A phenylalanine on a target helix, touched by both helices of a 63-residue minibinder, marks this site on the recombinase domain-containing protein from Paludibaculum.

Target, possibly a single domain: MGKSERVREVLTGPLTPGELDRRAAEGWHPVAVEWERLVDPAADWRPPVQEVPYGLRVAADNKHLEEHPEEVEIMLGILEGIVEDRPMSRIADELNRRGFRMRTDEAWTQSGVFELLPRLIDFSPRLFKREEWIERRRKLRHAAV

Starting binder: SKEEIKREAKEVPKLFDILDKAIEEIKKNDGDSEIGKILIKLYKKIKKSIDIEFVLKLLAKLQ

Backbone model:
């Protein structure tokens, strides 16, 4: 929901930085935000941590993302297994043996590894340039990667 | 399981499209660089790994 003046504006699309700037120039400032989401009761709704890209975590300041060291190590392990031509089920078993778990706190499975592949592909240029990966690659078989 | 195979079958074409586009972009922009060549090899290896895994699951289902 003055002395001061208040207006309520229904959004017809995403609120743009340009619209915010225009309102500020007119002397407005926001006093409340109302959020709405559709809830599918049949959907398996997950906590907000699932909205964070794998390999990243919310920093202590709650304002930016930083690398998640354990998740990066998991992605490096999957990358190594793929380079060594290991089946995804064996990669999952090796992750479990090292004490790693999925974000759901379940053991790694072949399907879990498979489902991480889009993120691994997107993140791989960053992983590949890491000094830890360069060192591991030098110790691996001469199969290039 | 049957649901897993159906879900993965829907995702495989999307992954291949992502990989093919990533390979094509590297070939255009970084195709001659050492890192570009290595990333192309990596993405081709990921494609092959997905293809083999899916075929094995399909064969196991037909048993």
């Amino acid at each position: 929901m003055g002395k001061s003046e208040r207006v309520r504006e229904v959004l017809t699309g995403p609120l743009t930085p340009g619209e915010l700037d225009r309102r500020a120039a007119e002397g407005w400032h926001p006093v409340a935000v109302e959020w709405e989401r559709l809830v599918d009761p049949a959907a398996d709704w997950r906590p907000p941590v699932q909205e964070v890209p794998y390999g990243l975590r919310v920093a202590a300041d709650n304002k930016h993302l930083e690398e998640h060291p354990e998740e990066v190590e998991i992605m490096l392990g999957i990358l190594e297994g793929i380079v060594e031509d290991r089946p995804m089920s064996r990669i999952a078993d090796e992750l479990n043996r090292r004490g790693f778990r999925m974000r759901t706190d379940e053991a790694w499975t072949q399907s879990g590894v498979f489902e991480l592949l889009p993120r691994l592909i997107d993140f791989s240029p960053r992983l590949f340039k890491r000094e830890e990966w360069i060192e591991r690659r030098r110790k691996l078989r001469h199969a290039a990667v | 399981s049957k649901e897993e195979i159906k879900r993965e079958a829907k995702e495989v074409p999307k992954l291949f499209d992502i990989l093919d586009k990533a390979i094509e972009e590297i070939k255009k922009n970084d195709g001659d660089s050492e890192i570009g060549k290595i990333l192309i090899k990596l993405y081709k290896k990921i494609k092959k790994s997905i293809d083999i895994e899916f075929v094995l699951k399909l064969l196991a289902k037909l048993q």

Around that residue, target Phe114, the binder covers a nonpolar surface edged by charged side chains. All structures and effects on binding here are computational judgments of a predicted interface, not measurements.

The first mutant changes binder glutamate 53, which rests on target Met88 and Gln110, to aspartate. With the start as baseline, predicted affinity rises, and the substitution is kept. Asp53 holds both contacts and adds a hydrogen bond to Gln110, perhaps because the shorter chain places its carboxylate better.

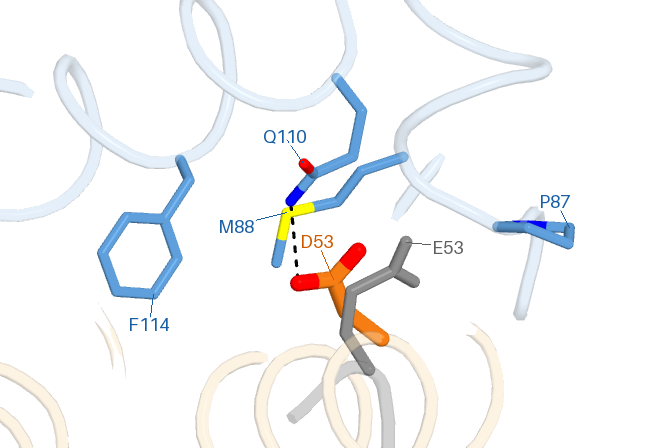
Glutamate 53 (gray) to aspartate (orange), with target Met88, Gln110 and Phe114 (blue). Here and below, any dashes link polar atoms that lie close in one sampled model; the description keeps to bonds found in a majority of the models.

Binder lysine 45, which bonds to the backbone of target Val83 and pairs with Asp85, becomes arginine. Modelled binding is likely on par with the best design so far, so lysine stays. Arginine makes both interactions, suggesting that either positive group serves.

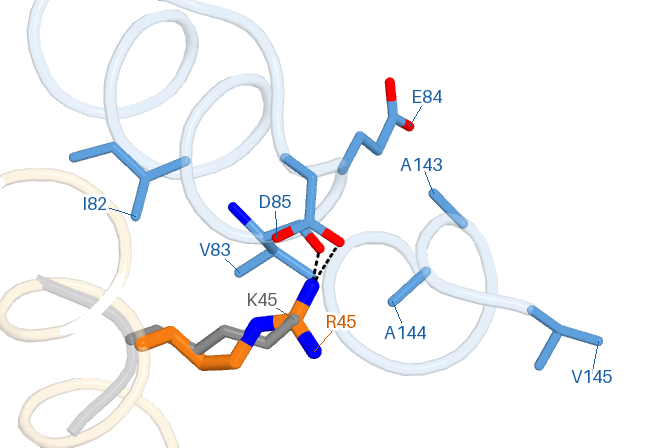
Lysine 45 to arginine, with target Val83 and Asp85.

Binder leucine 39, lying against target Pro125 and Phe128, becomes phenylalanine. Predicted affinity is greatly diminished, and leucine stays. No reliable pose emerges; the ring may be too bulky here.

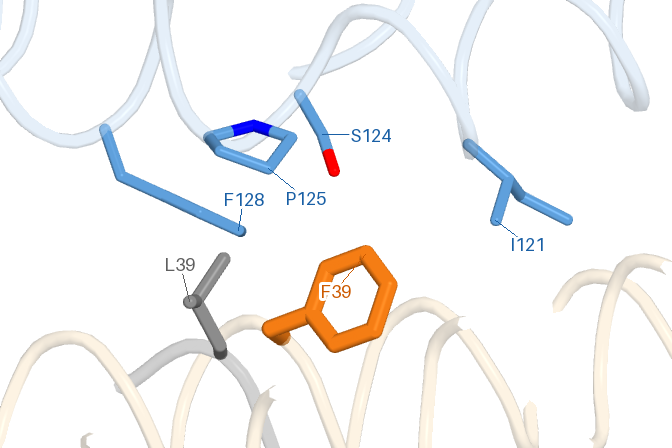
Leucine 39 to phenylalanine, beside target Pro125 and Phe128.

Binder isoleucine 46, touching target Ile82 and Leu117, becomes methionine. Computed binding is sharply reduced, and the mutant is dropped. Its placement is uncertain, but this patch may prefer a compact, branched side chain.

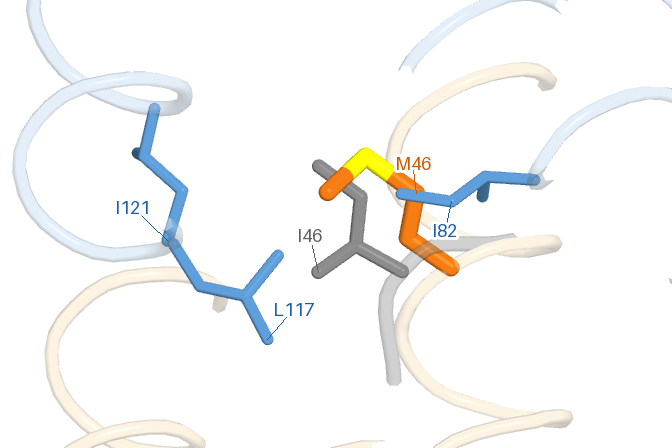
Isoleucine 46 to methionine, overlaid on the earlier pose with target Ile82 and Leu117.

Next come binder leucine 19 to arginine and leucine 39 to methionine. The former contacts target Ile121, the latter Pro125 and Phe128. The pair lowers predicted affinity greatly and is discarded. With no dependable pose, a buried charge at 19 and excess length at 39 are both possible causes.

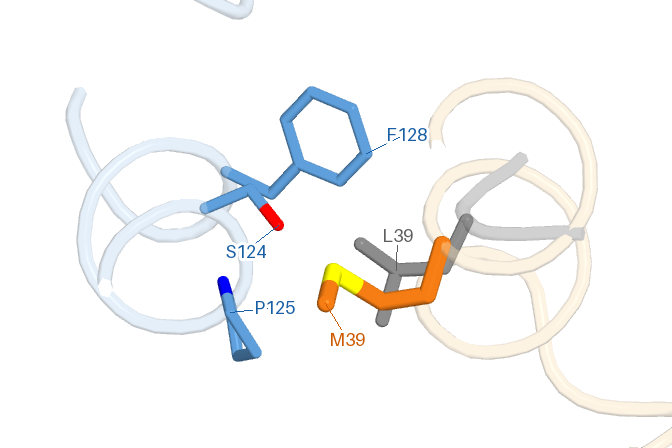
Leucine 39 to methionine, overlaid on the earlier pose with target Pro125 and Phe128.

Binder leucine 19, against target Ile121, now becomes valine. The mutant is expected to bind about as tightly, and leucine stays. Valine still reaches Ile121, so a smaller nonpolar group seems sufficient.

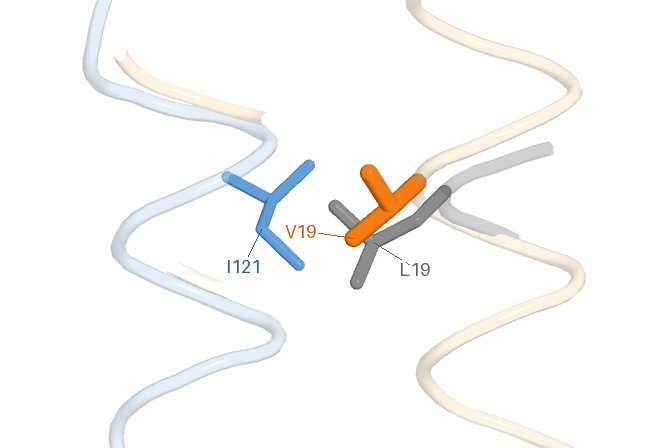
Leucine 19 to valine, with target Ile121.

Binder leucine 42, touching target Leu79 and Phe128, becomes methionine. Predicted affinity is diminished, so leucine remains. Methionine also reaches target Val83 and Val145, but binder Ile46 loses target Leu117 and binder Lys48 loses its salt bridge to target Asp85. Those losses may outweigh the gains.

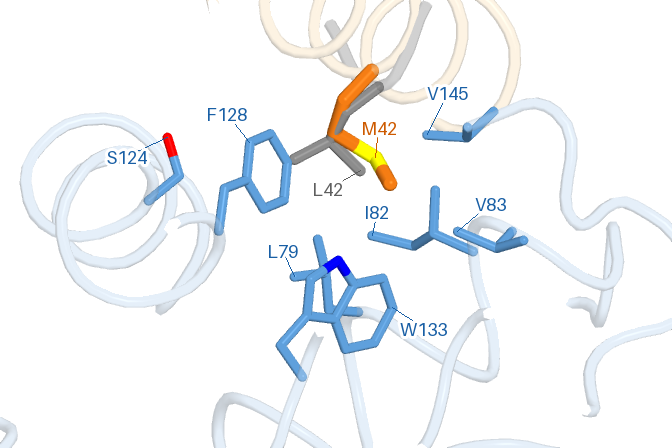
Leucine 42 to methionine, among target Leu79, Val83, Phe128 and Val145.

Binder glutamate 11, which leans on target Phe114, becomes glycine. Computed binding appears unchanged, and glutamate stays. Glycine makes no stable contact, so either the old one matters little or new hydrogen bonds elsewhere compensate.

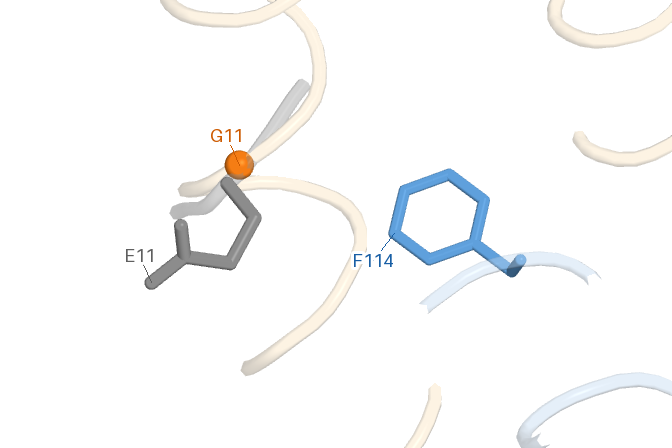
Glutamate 11 to glycine, with target Phe114.

The next mutant combines binder leucine 39 to glutamine with serine 49 to glutamate. The leucine sits on target Pro125 and Phe128, while the serine grazes target Ile82 and Met88. Predicted affinity falls steeply, and neither is kept. The complex cannot be placed reliably; glutamine's length or a new charge beside nonpolar residues could be responsible.

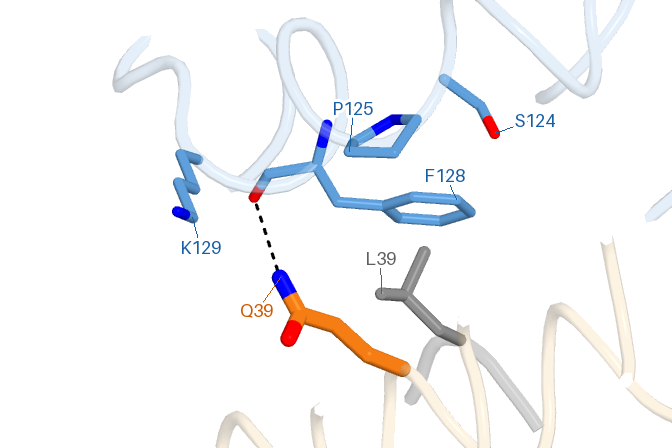
Leucine 39 to glutamine, near target Ser124, Pro125 and Phe128.

Binder leucine 42 and tyrosine 43 both become arginine. The leucine meets target Leu79 and Phe128; the tyrosine touches target Ile121 and hydrogen-bonds to Ser124. Modelled binding is likely far looser, and the pair is dropped. No trustworthy pose results, plausibly because charges are costly to bury on this largely nonpolar surface.

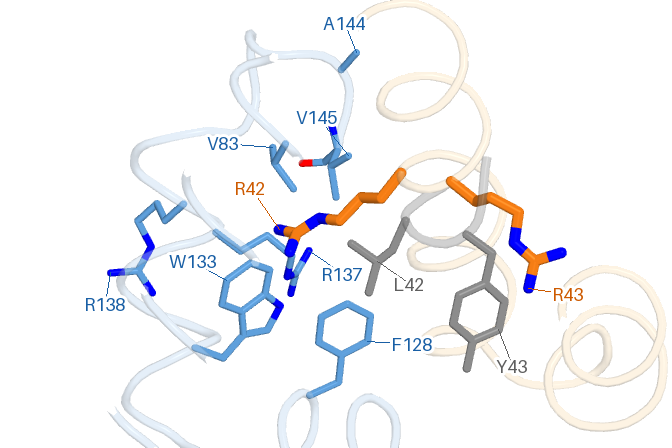
Leucine 42 and tyrosine 43 to arginine, overlaid on the earlier pose with target Phe128, Trp133 and Arg137.

Binder leucine 39, still against target Pro125 and Phe128, becomes asparagine. Predicted affinity improves, and this becomes the best design so far. Asn39 keeps only Phe128, while binder Tyr43 gains target Phe128 and binder Leu42 trades target Leu79 for Trp133. Asparagine is shorter than phenylalanine, methionine and glutamine, so size may matter more than polarity, although the latter two were never tested alone.

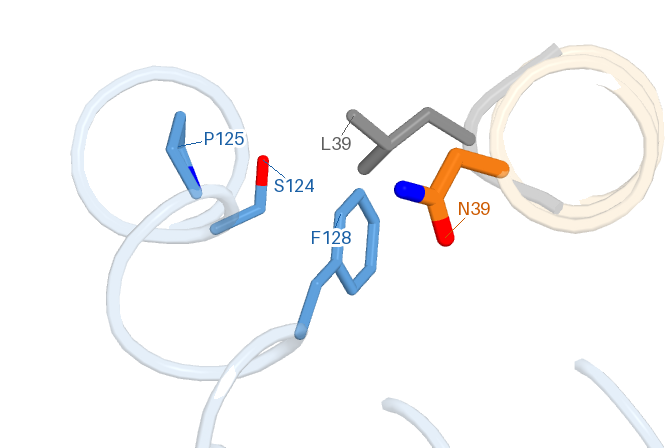
Leucine 39 to asparagine, with target Ser124, Pro125 and Phe128.

Binder lysine 48, now without a lasting target contact, becomes arginine. Computed binding appears unchanged, so lysine stays. Arginine forms a salt bridge with target Asp85, perhaps offset by losses such as the bond from binder Tyr43 to target Ser124.

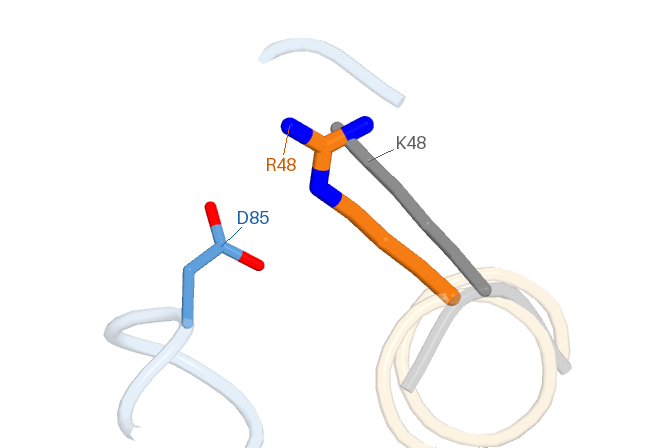
Lysine 48 to arginine, with target Asp85.

Binder tyrosine 43, which bonds to target Ser124 and lies against Phe128, becomes leucine. This lowers predicted affinity, and tyrosine stays. Leucine retains Phe128 but cannot make the hydrogen bond, which probably explains the loss.

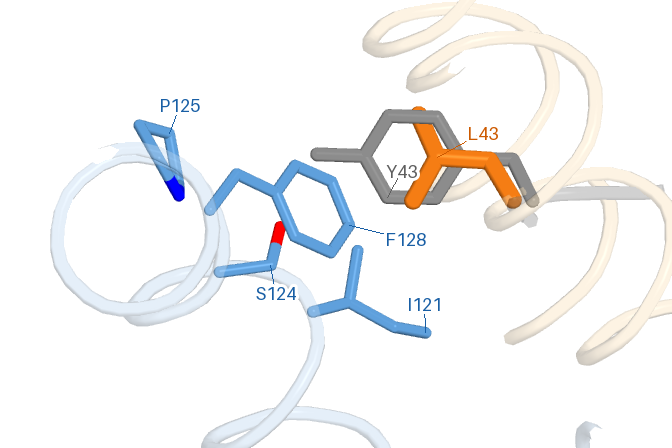
Tyrosine 43 to leucine, with target Ser124 and Phe128.

Binder arginine 7, salt-bridged to target Glu115, becomes glutamine. The mutant is expected to bind more loosely and is set aside. Neutral glutamine finds no steady partner, suggesting that the charge pairing helps.

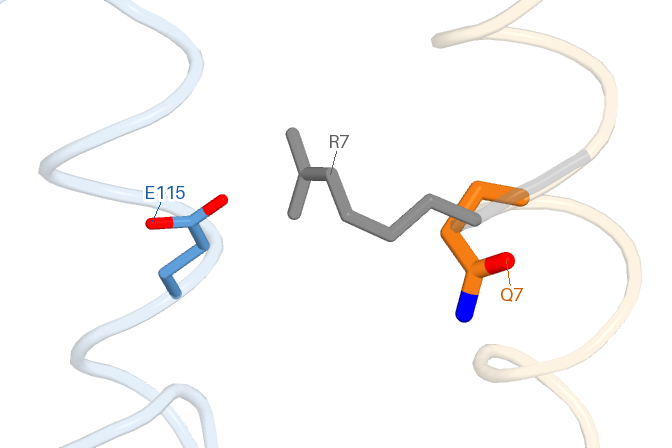
Arginine 7 to glutamine, with target Glu115.

Binder isoleucine 18 to lysine comes together with aspartate 53 to leucine. The isoleucine touches target Ile121; the aspartate touches target Met88 and bonds to Gln110. Predicted affinity improves over the best design so far, and both are carried forward. Lys18 lies along target Pro118 and Ile121 and pairs with Asp122. Leu53 gives up the hydrogen bond but contacts target Met88, Gln110 and Phe114, whose side chain also meets binder Phe54 now. The salt bridge, the added nonpolar contact or both could explain the gain.

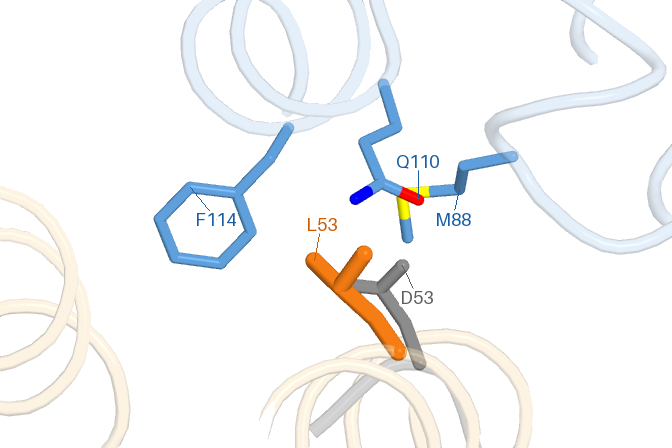
Aspartate 53 to leucine, with target Met88, Gln110 and Phe114.

Binder lysine 41, touching target Val145, becomes glutamate. Modelled binding seems unchanged, and lysine stays. The contact disappears, suggesting that this touch on the target's tail contributes little.

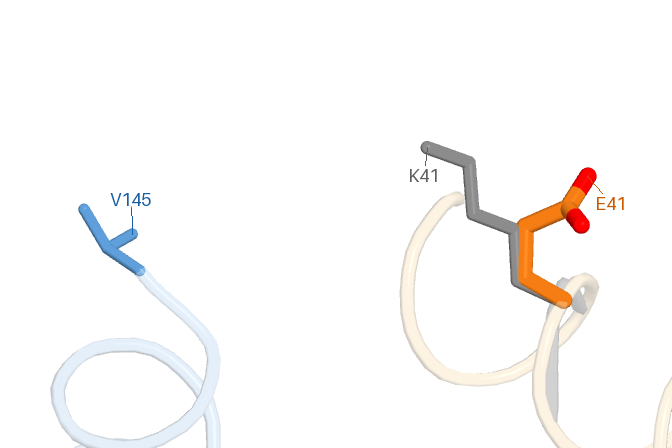
Lysine 41 to glutamate, with target Val145.

Binder isoleucine 38, against target Arg137, becomes serine, while valine 55, with no stable target contact, becomes leucine. Predicted affinity stays at baseline, and neither is adopted. Ser38 hydrogen-bonds to Arg137, perhaps an even trade for the packing, and Leu55 remains unengaged.

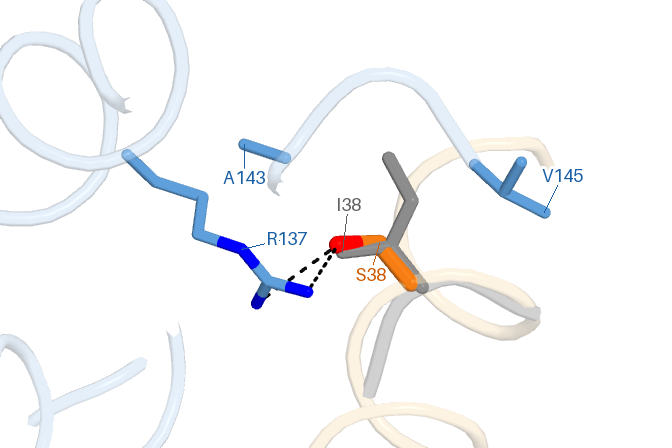
Isoleucine 38 to serine, with target Arg137.

Binder phenylalanine 54, resting on target Phe114, becomes tyrosine. Modelled binding is likely looser, so phenylalanine stays. Tyrosine loses the contact, possibly because its hydroxyl is poorly accommodated there.

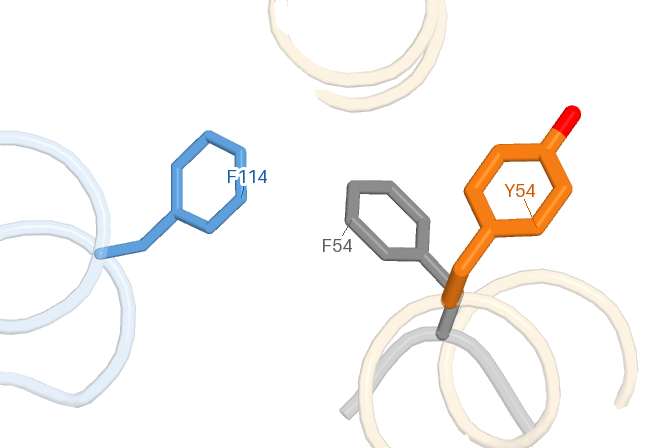
Phenylalanine 54 to tyrosine, with target Phe114.

The best design overall carries Lys18, Asn39 and Leu53. Its interface is modelled with confidence, and it is predicted to bind far better than the start.

Final binder: SKEEIKREAKEVPKLFDKLDKAIEEIKKNDGDSEIGKINIKLYKKIKKSIDILFVLKLLAKLQ

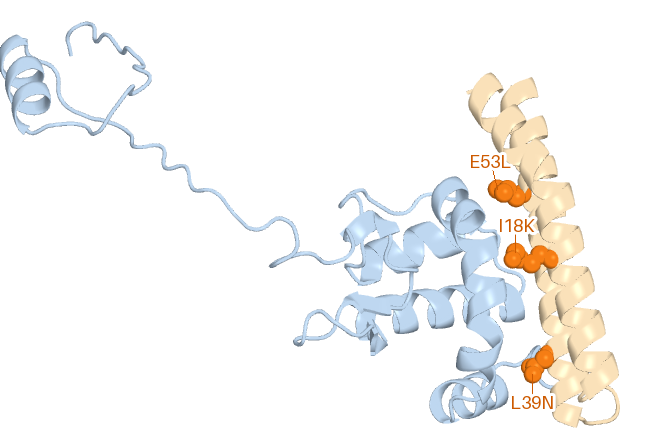
The final complex, with the target pale blue, the binder pale orange and side chains that differ from the start as orange spheres.

The predictions favor nonpolar cover for target Phe114, supplied by binder Val12, Leu15, Ile50, Leu53 and Phe54. Further along, they favor branched hydrophobic side chains: binder Ile46 on target Ile82 and Leu117, binder Leu42 on target Leu79 and Phe128, and leucine or valine at 19 on target Ile121. Beside target Phe128, they prefer a compact asparagine at 39 and a tyrosine at 43 that can bond to target Ser124.

At the edges, the predictions favor positive binder residues facing target acids: lysine or arginine at 45 for Asp85, and possibly Lys18 for Asp122, tested only alongside Leu53. Binder Arg7 is preferred to glutamine, although its salt bridge to target Glu115 is absent from the final model. Binder positions 11, 38, 41, 48 and 55 appear tolerant of the substitutions tried. The predictions argue against bulky or long side chains at 39, methionine at 42 or 46, tyrosine at 54 and, on the evidence of paired substitutions only, new charges at 19, 42, 43 or 49.